How does a small helical protein hold on to a surface where greasy side chains, charged groups and exposed loop backbone lie side by side? Covering such a patch pushes water away from polar and nonpolar atoms alike. That is the problem posed by this site on a molybdenum ABC transporter substrate-binding protein from Actinomycetes.

Target sequence: MSRPSATLFSTLAVRGALESEVLPRLRKTFDVAASFDPTSVLVNRIDAGERPDIVVAVSDALDKLRQRGVVTARSAVARTGIGVGTASGAVAPQISTVPELVHALRSAQSVAYSRSGASGLYFAGLLDRLGIADDINRRATIIDKGFTGQAVVDGRADLAIQQISELAFIDGIKIAGPLPEAVQHYTDFGAACFTGSAAAARDILRELTSEYARSAYRRAGLDC

Starting minibinder, 63 residues: MEEILREHRRLMIEARRQGASDDELFDIKLEFFDETVRDNGGGPEEFRIRLFDAVIAFEAPRN

Predicted structure:
């Protein structure tokens, strides 16, 4: 009842760690209302006038918000790479090399990737640069926002492309592996307080970057 | 990079001279790219992007 209130916007990449470990700990001290979306959607909500106390998002997006005076300097949270997920009961394809990856993508009945998430934006560009975008996109399952692993669980796709931590969030998904290093893209995530946010926001930011939180991010498949 | 791309072009021209199809040439590009990145310990992202763009864009002359 006397707990200070705060609002948190967060990317999907850390949702598993936040929901399972970090938010329960924070909620012993603070009344935290969390909302999860891809970074691009969070930025659009901020541009439309929403004002959270803390934002966890792609570091480059936080840097742009800081240049506009919207948030404070960011603190590093974690990073992750992009992976390929399949249904837990399926035989995972070989994807250790770029040729194996391209073969797996072309053999899939449908590949699910995000329209708006950092991994999906990168992957769409990768398909274009490989010259296979028309082939793959004829059958792709495009997820506007949310988890591509859900499309695999639902039978709409047989491969899911997303950050490794986002694939790990969905029950029933097995990670076939990361993208091959030659075409891998690592995304750095940070946290920042909104300019003029409540004093509780700095304490919450400190917890989001604590060793407790760092251990939770590692268990969720991120690096830090 | 110049040495790496010179070798790539040599491999592509030789494969075409020996009758490789467009699909086979595409596979050679992907294999060369993957192996070159591995041989350089992964390399920084800008190296991988530059190499990828150059390898994918090269078209071996037709006979």
């Amino acid at each position: 009842m006397s707990r200070p209130s705060a609002t948190l916007f967060s990317t999907l990449a850390v949702r598993g760690a936040l929901e399972s470990e970090v938010l329960p700990r924070l909620r012993k001290t603070f009344d935290v209302a969390a909302s999860f979306d891809p970074t691009s959607v969070l930025v659009n909500r901020i541009d439309a006038g929403e004002r959270p106390d803390i934002v966890v998002a792609v570091s480059d997006a936080l840097d742009k918000l800081r240049q506009r005076g919207v948030v404070t300097a960011r603190s590093a949270v974690a990073r992750t790479g992009i992976g390929v997920g399949t249904a837990s009961g399926a035989v995972a394809p070989q994807i250790s090399t770029v040729p194996e990856l391209v073969h797996a993508l072309r053999s899939a009945q449908s590949v699910a990737y995000s329209r708006s998430g950092a991994s999906g934006l990168y992957f769409a560009g990768l398909l274009d640069r490989l010259g296979i975008a028309d082939d793959i996109n004829r059958r792709a399952t495009i997820i506007d926002k949310g988890f591509t692993g859900q499309a695999v669980v639902d039978g709409r796709a047989d491969l899911a492309i997303q950050q490794i931590s986002e694939l790990a969030f969905i029950d029933g998904i097995k990670i076939a592996g990361p993208l091959p290093e030659a075409v891998q893209h690592y995304t750095d995530f940070g946290a920042a307080c909104f300019t003029g946010s409540a004093a509780a926001a700095r304490d919450i930011l400190r917890e989001l970057t604590s060793e407790y939180a760092r251990s939770a991010y590692r268990r969720a498949g991120l690096d830090c | 990079m110049e040495e790496i791309l010179r070798e790539h072009r040599r491999l592509m021209i030789e494969a075409r001279r020996q009758g490789a199809s467009d699909d086979e040439l595409f596979d050679i590009k992907l294999e060369f790219f993957d192996e070159t990145v591995r041989d350089n310990g992964g390399g920084p992202e800008e190296f991988r992007i530059r190499l990828f763009d150059a390898v994918i864009a090269f078209e071996a002359p037709r006979n």

However plausible they look, all structures and binding effects here are computed, not measured. Each trial makes a swap in the reference, the best design so far, which at first is the starting minibinder.

### Trial 1: R48→I

Q: Binder R48, on helix 3, hydrogen-bonds to the backbone of target E181 and Q184 and rests against A182. How does R48→I affect recognition?

A: Predicted recognition suffers. No reliable bound arrangement emerges, but isoleucine's side chain cannot donate hydrogen bonds, which is the likely cost.

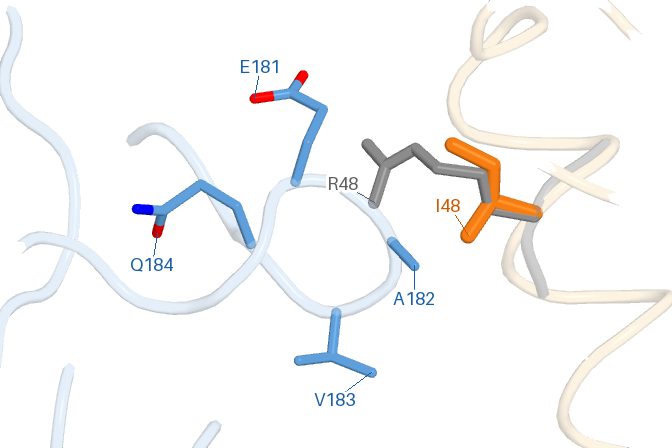
R48→I, with the old side chain gray, the new one orange, and target E181, A182, V183 and Q184 blue. Only one of the repeated predictions is pictured each time, with dashes for its possible hydrogen bonds; only those that persist from model to model count as bonds in the text.

### Trial 2: I28→L

Q: Binder I28, on helix 2, has no lasting contact with the target. What does I28→L do to affinity?

A: It raises predicted affinity, and the swap enters the reference. Leucine makes no steady contact either, so the interface does not explain the gain.

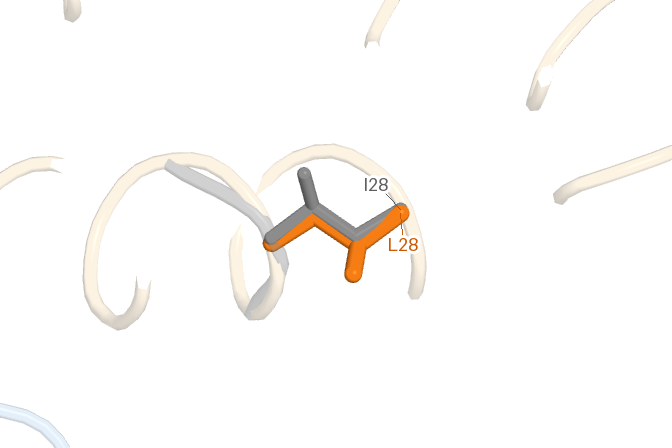
I28→L, with no target residue near enough to draw.

### Trial 3: F26→S

Q: Binder F26, on helix 2, only grazes target R106, L130 and I132. Would F26→S leave binding unaffected?

A: No, predicted binding drops sharply. Serine's placement is uncertain, but the loss suggests that a large ring matters here more than its light contacts imply.

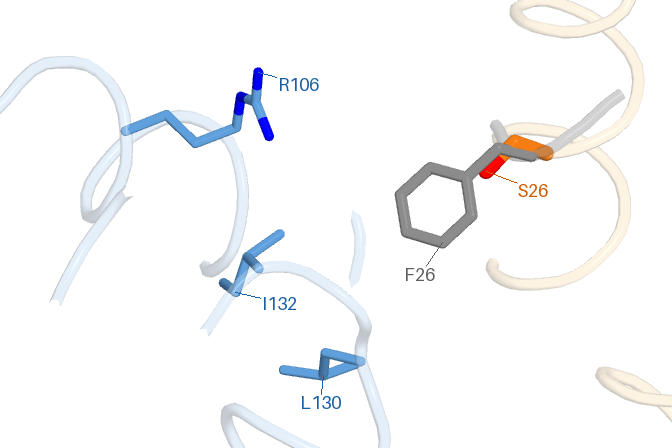
F26→S beside target R106, L130 and I132.

### Trial 4: D34→L

Q: Binder D34, on helix 2, sits against target T97, V98 and P99 and hydrogen-bonds to the V98 backbone. With D34→L, is the complex more or less stable?

A: Far less stable, by prediction, with no dependable geometry. Leucine is similar in shape to aspartate but cannot accept that hydrogen bond, probably leaving a backbone amide without a partner.

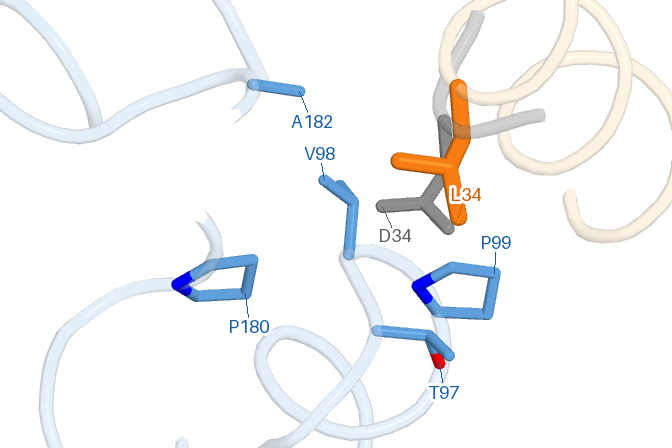
D34→L near target T97, V98 and P99.

### Trial 5: F52→Y

Q: Binder F52, on helix 3, leans on target R129 and L130. Would ordering F52→Y give me a better binder?

A: No, expect a worse one. The new contacts are unclear, though the added hydroxyl may be too bulky or too polar for this spot.

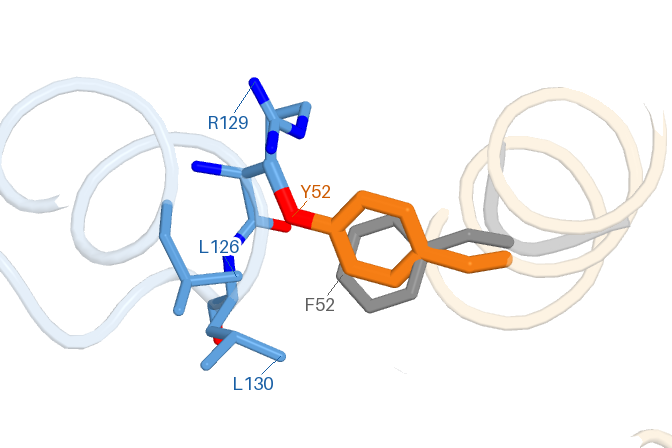
F52→Y with target L126, R129 and L130.

### Trial 6: E45→L

Q: Binder E45, on helix 3, hydrogen-bonds to target H185. Verdict on E45→L?

A: Strongly detrimental to computed binding. The binder cannot be placed with confidence, and losing the histidine's polar partner is a plausible cause.

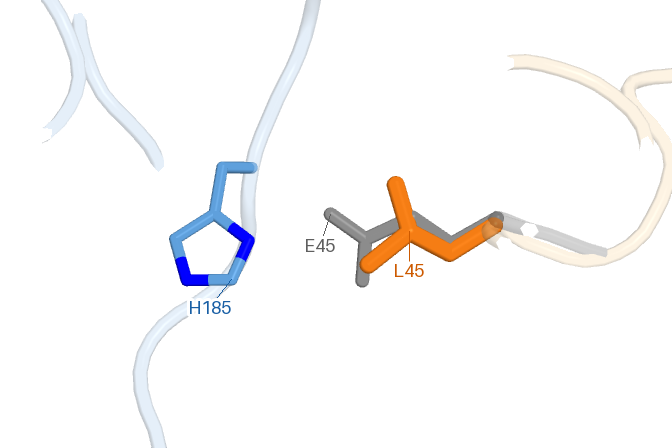
E45→L next to target H185.

### Trial 7: D53→E

Q: Binder D53, on helix 3, forms a salt bridge with target R129. What happens to recognition with D53→E?

A: Modelled recognition suffers, and the bound structure is uncertain. The charge is unchanged, so glutamate's extra length and flexibility may be responsible.

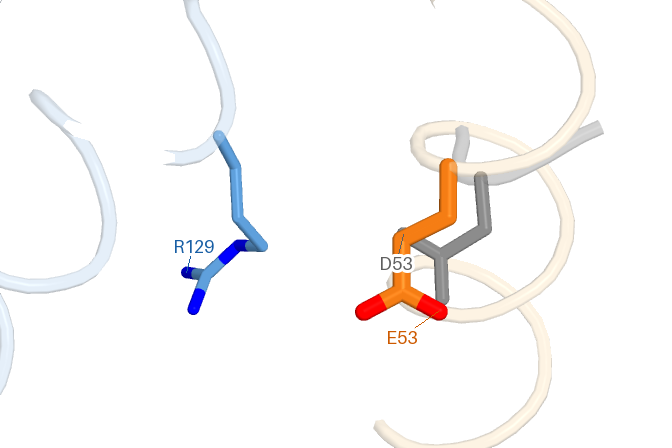
D53→E alongside target R129.

### Trial 8: E45→S

Q: The reference still pairs E45 with target H185. What does the small, polar replacement E45→S do to affinity?

A: It lowers predicted affinity greatly, leaving no trustworthy contacts to inspect. Serine can form hydrogen bonds but is probably too short. Taken with leucine, this suggests that both reach and polarity matter.

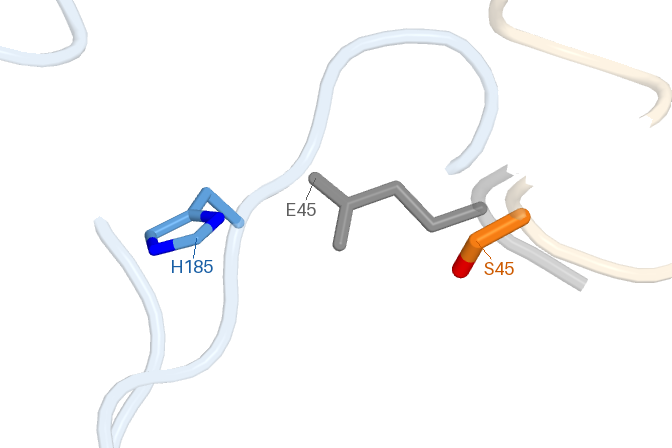
E45→S with target H185.

### Trial 9: L30→F

Q: Binder L30, on helix 2, nestles against target V98, P99 and V102. Is it true that L30→F would make no difference?

A: No, computed binding falls steeply. Where the ring would sit is unresolved. Both residues are hydrophobic, so size or shape is the likelier problem.

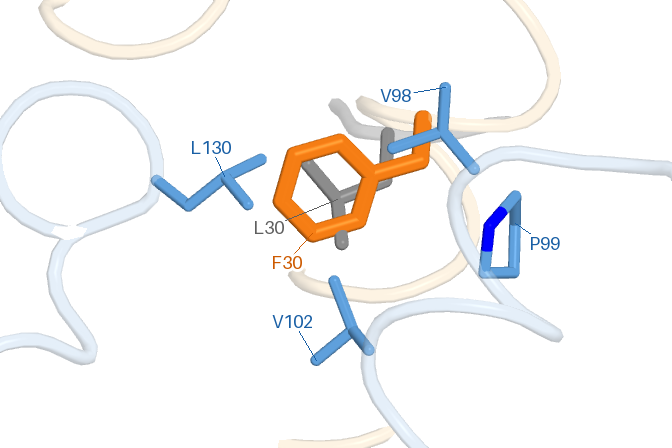
L30→F among target V98, P99, V102 and L130.

### Trial 10: D34→T

Q: Binder D34 hydrogen-bonds to the backbone of target V98, between T97 and P99. Does D34→T make the complex more or less stable?

A: Much less stable in the prediction, which settles on no clear pose. A polar group alone seems insufficient: threonine's hydroxyl lacks the charge and reach of the carboxylate.

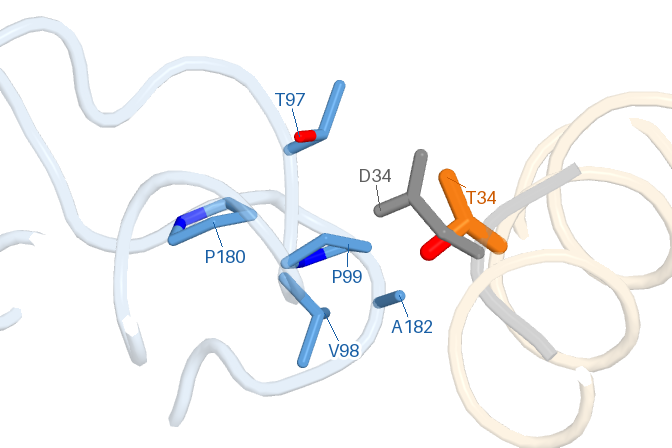
D34→T beside target T97, V98 and P99.

### Trial 11: R48→G

Q: In the current reference, R48 hydrogen-bonds to the backbone of target E181, A182 and Q184 and lies against A182. Is R48→G worth ordering?

A: No, it is predicted to bind far worse. No convincing complex appears, presumably because glycine gives up both the side-chain hydrogen bonds and the packing. It may also loosen helix 3.

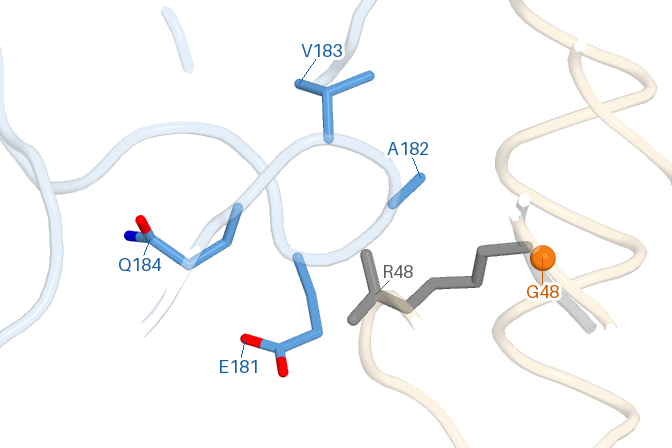
R48→G by target E181, A182, V183 and Q184.

### Trial 12: F26→Y

Q: Binder F26 lightly brushes target R106, L130 and I132. Verdict on F26→Y?

A: Beneficial for predicted binding, and the reference now carries Y26 with L28. Tyrosine presses against target L130 and hydrogen-bonds to its backbone. The ring probably delivers the hydroxyl to a carbonyl that serine is too short to reach.

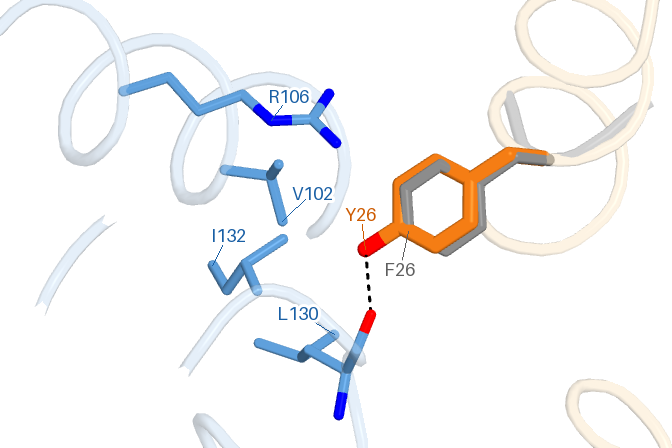
F26→Y with target V102, R106, L130 and I132.

### Trial 13: F33→W

Q: Binder F33, on helix 2, fits against target V98, A182 and V183. How does F33→W change recognition?

A: Predicted recognition suffers badly. Tryptophan only skims target V98, L130 and A182, and the V183 contact disappears, so the larger ring apparently fails to seat. Binder E45 gains packing against target H185, which does not rescue it.

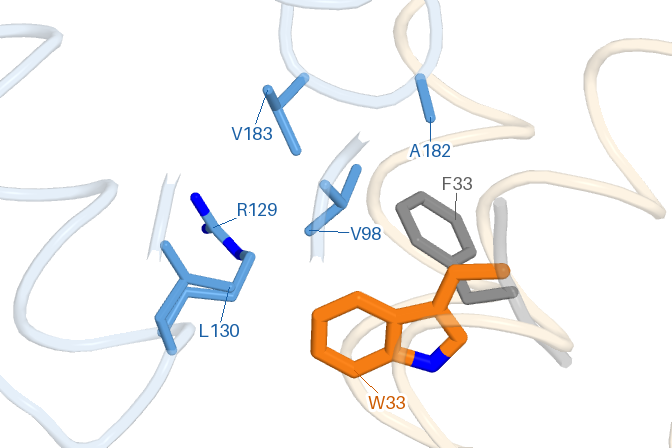
F33→W amid target V98, L130, A182 and V183.

### Trial 14: F52→L

Q: Binder F52 lies against target R129 and L130. What does F52→L do to affinity?

A: It raises predicted affinity greatly, and L52 joins the reference. Leucine keeps the same target partners, while binder E45 gains packing against target H185. Since tyrosine does worse than phenylalanine, a smaller nonpolar side chain may let the surfaces settle together better.

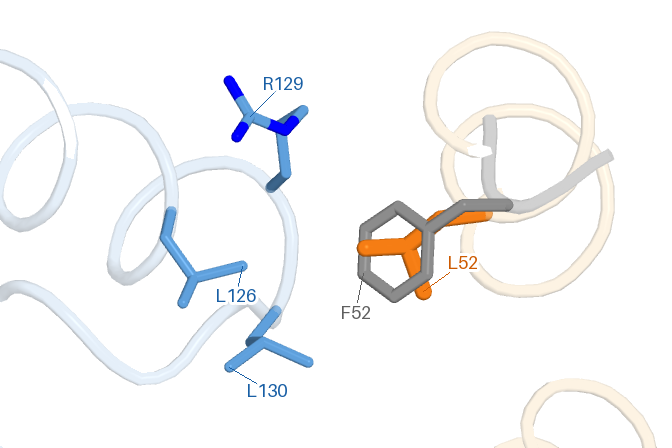
F52→L near target L126, R129 and L130.

### Trial 15: R48→V

Q: Binder R48 still hydrogen-bonds to the backbone of target E181, A182 and Q184. Would binding be unaffected by R48→V?

A: No, modelled binding drops a long way. Valine hardly reaches target A182, and binder E45 loses its packing against target H185. Binder D53 regains a salt bridge with target R129, but that seems poor compensation for the missing backbone bonds.

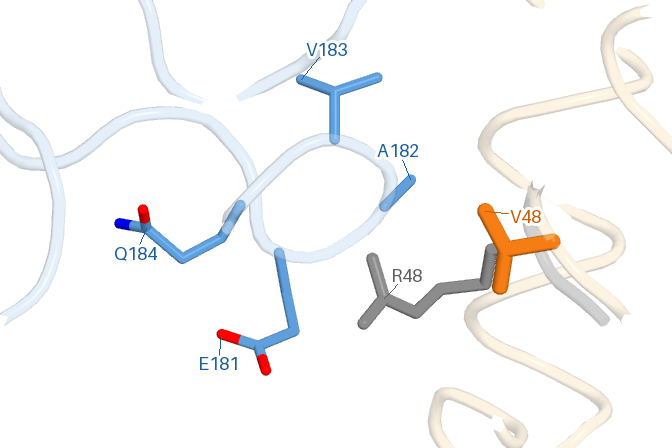
R48→V beside target E181, A182, V183 and Q184.

### Trial 16: D34→K

Q: Binder D34 retains its contacts with target T97, V98 and P99, including the backbone hydrogen bond. Would D34→K make the complex more or less stable?

A: The prediction is far less stable, with lysine's position in doubt. Like leucine and threonine, lysine removes the carboxylate that probably anchors this spot, and its charged amine cannot accept a hydrogen bond.

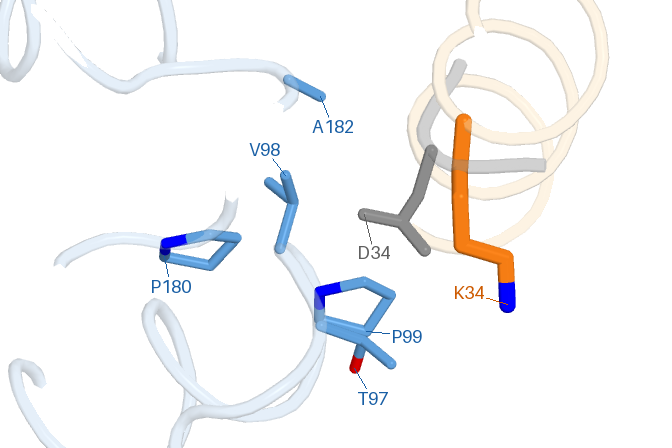
D34→K with target T97, V98 and P99.

### The resulting design

The best design carries F26→Y/I28→L/F52→L. It is predicted to bind far better than the start, and its interface is modelled with confidence.

Final sequence: MEEILREHRRLMIEARRQGASDDELYDLKLEFFDETVRDNGGGPEEFRIRLLDAVIAFEAPRN

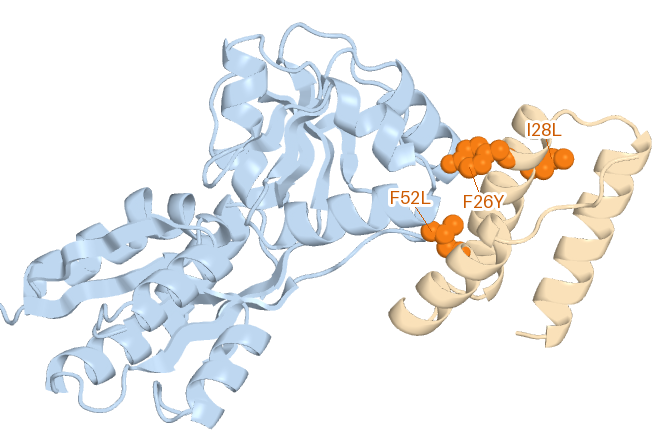
The whole final complex, with the target pale blue, the binder pale orange and side chains that differ from the start as orange spheres.

### What this target wants

The predictions favor closely fitted hydrophobic side chains. Binder L30 covers target V98, P99 and V102, binder F33 spans target V98, A182 and V183, and binder L52 meets target R129 and L130. Binder V37 and I49 touch target A182 and R129 respectively, though neither is varied here.

They also favor polar groups with suitable reach, especially toward the target's backbone: binder D34 for target V98, binder R48 for target E181, A182 and Q184, and binder Y26 for target L130. Binder E45 partners target H185. Aspartate is preferred to glutamate at binder position 53, although it ends up resting against target R129 without a salt bridge. Leucine is preferred to isoleucine at binder position 28 for reasons the contacts do not reveal.

On these predictions, avoid bulkier side chains at binder positions 30, 33 and 52, avoid losing the ring at 26, and keep the hydrogen-bonding side chains of D34, E45 and R48, where every replacement tried weakens computed binding.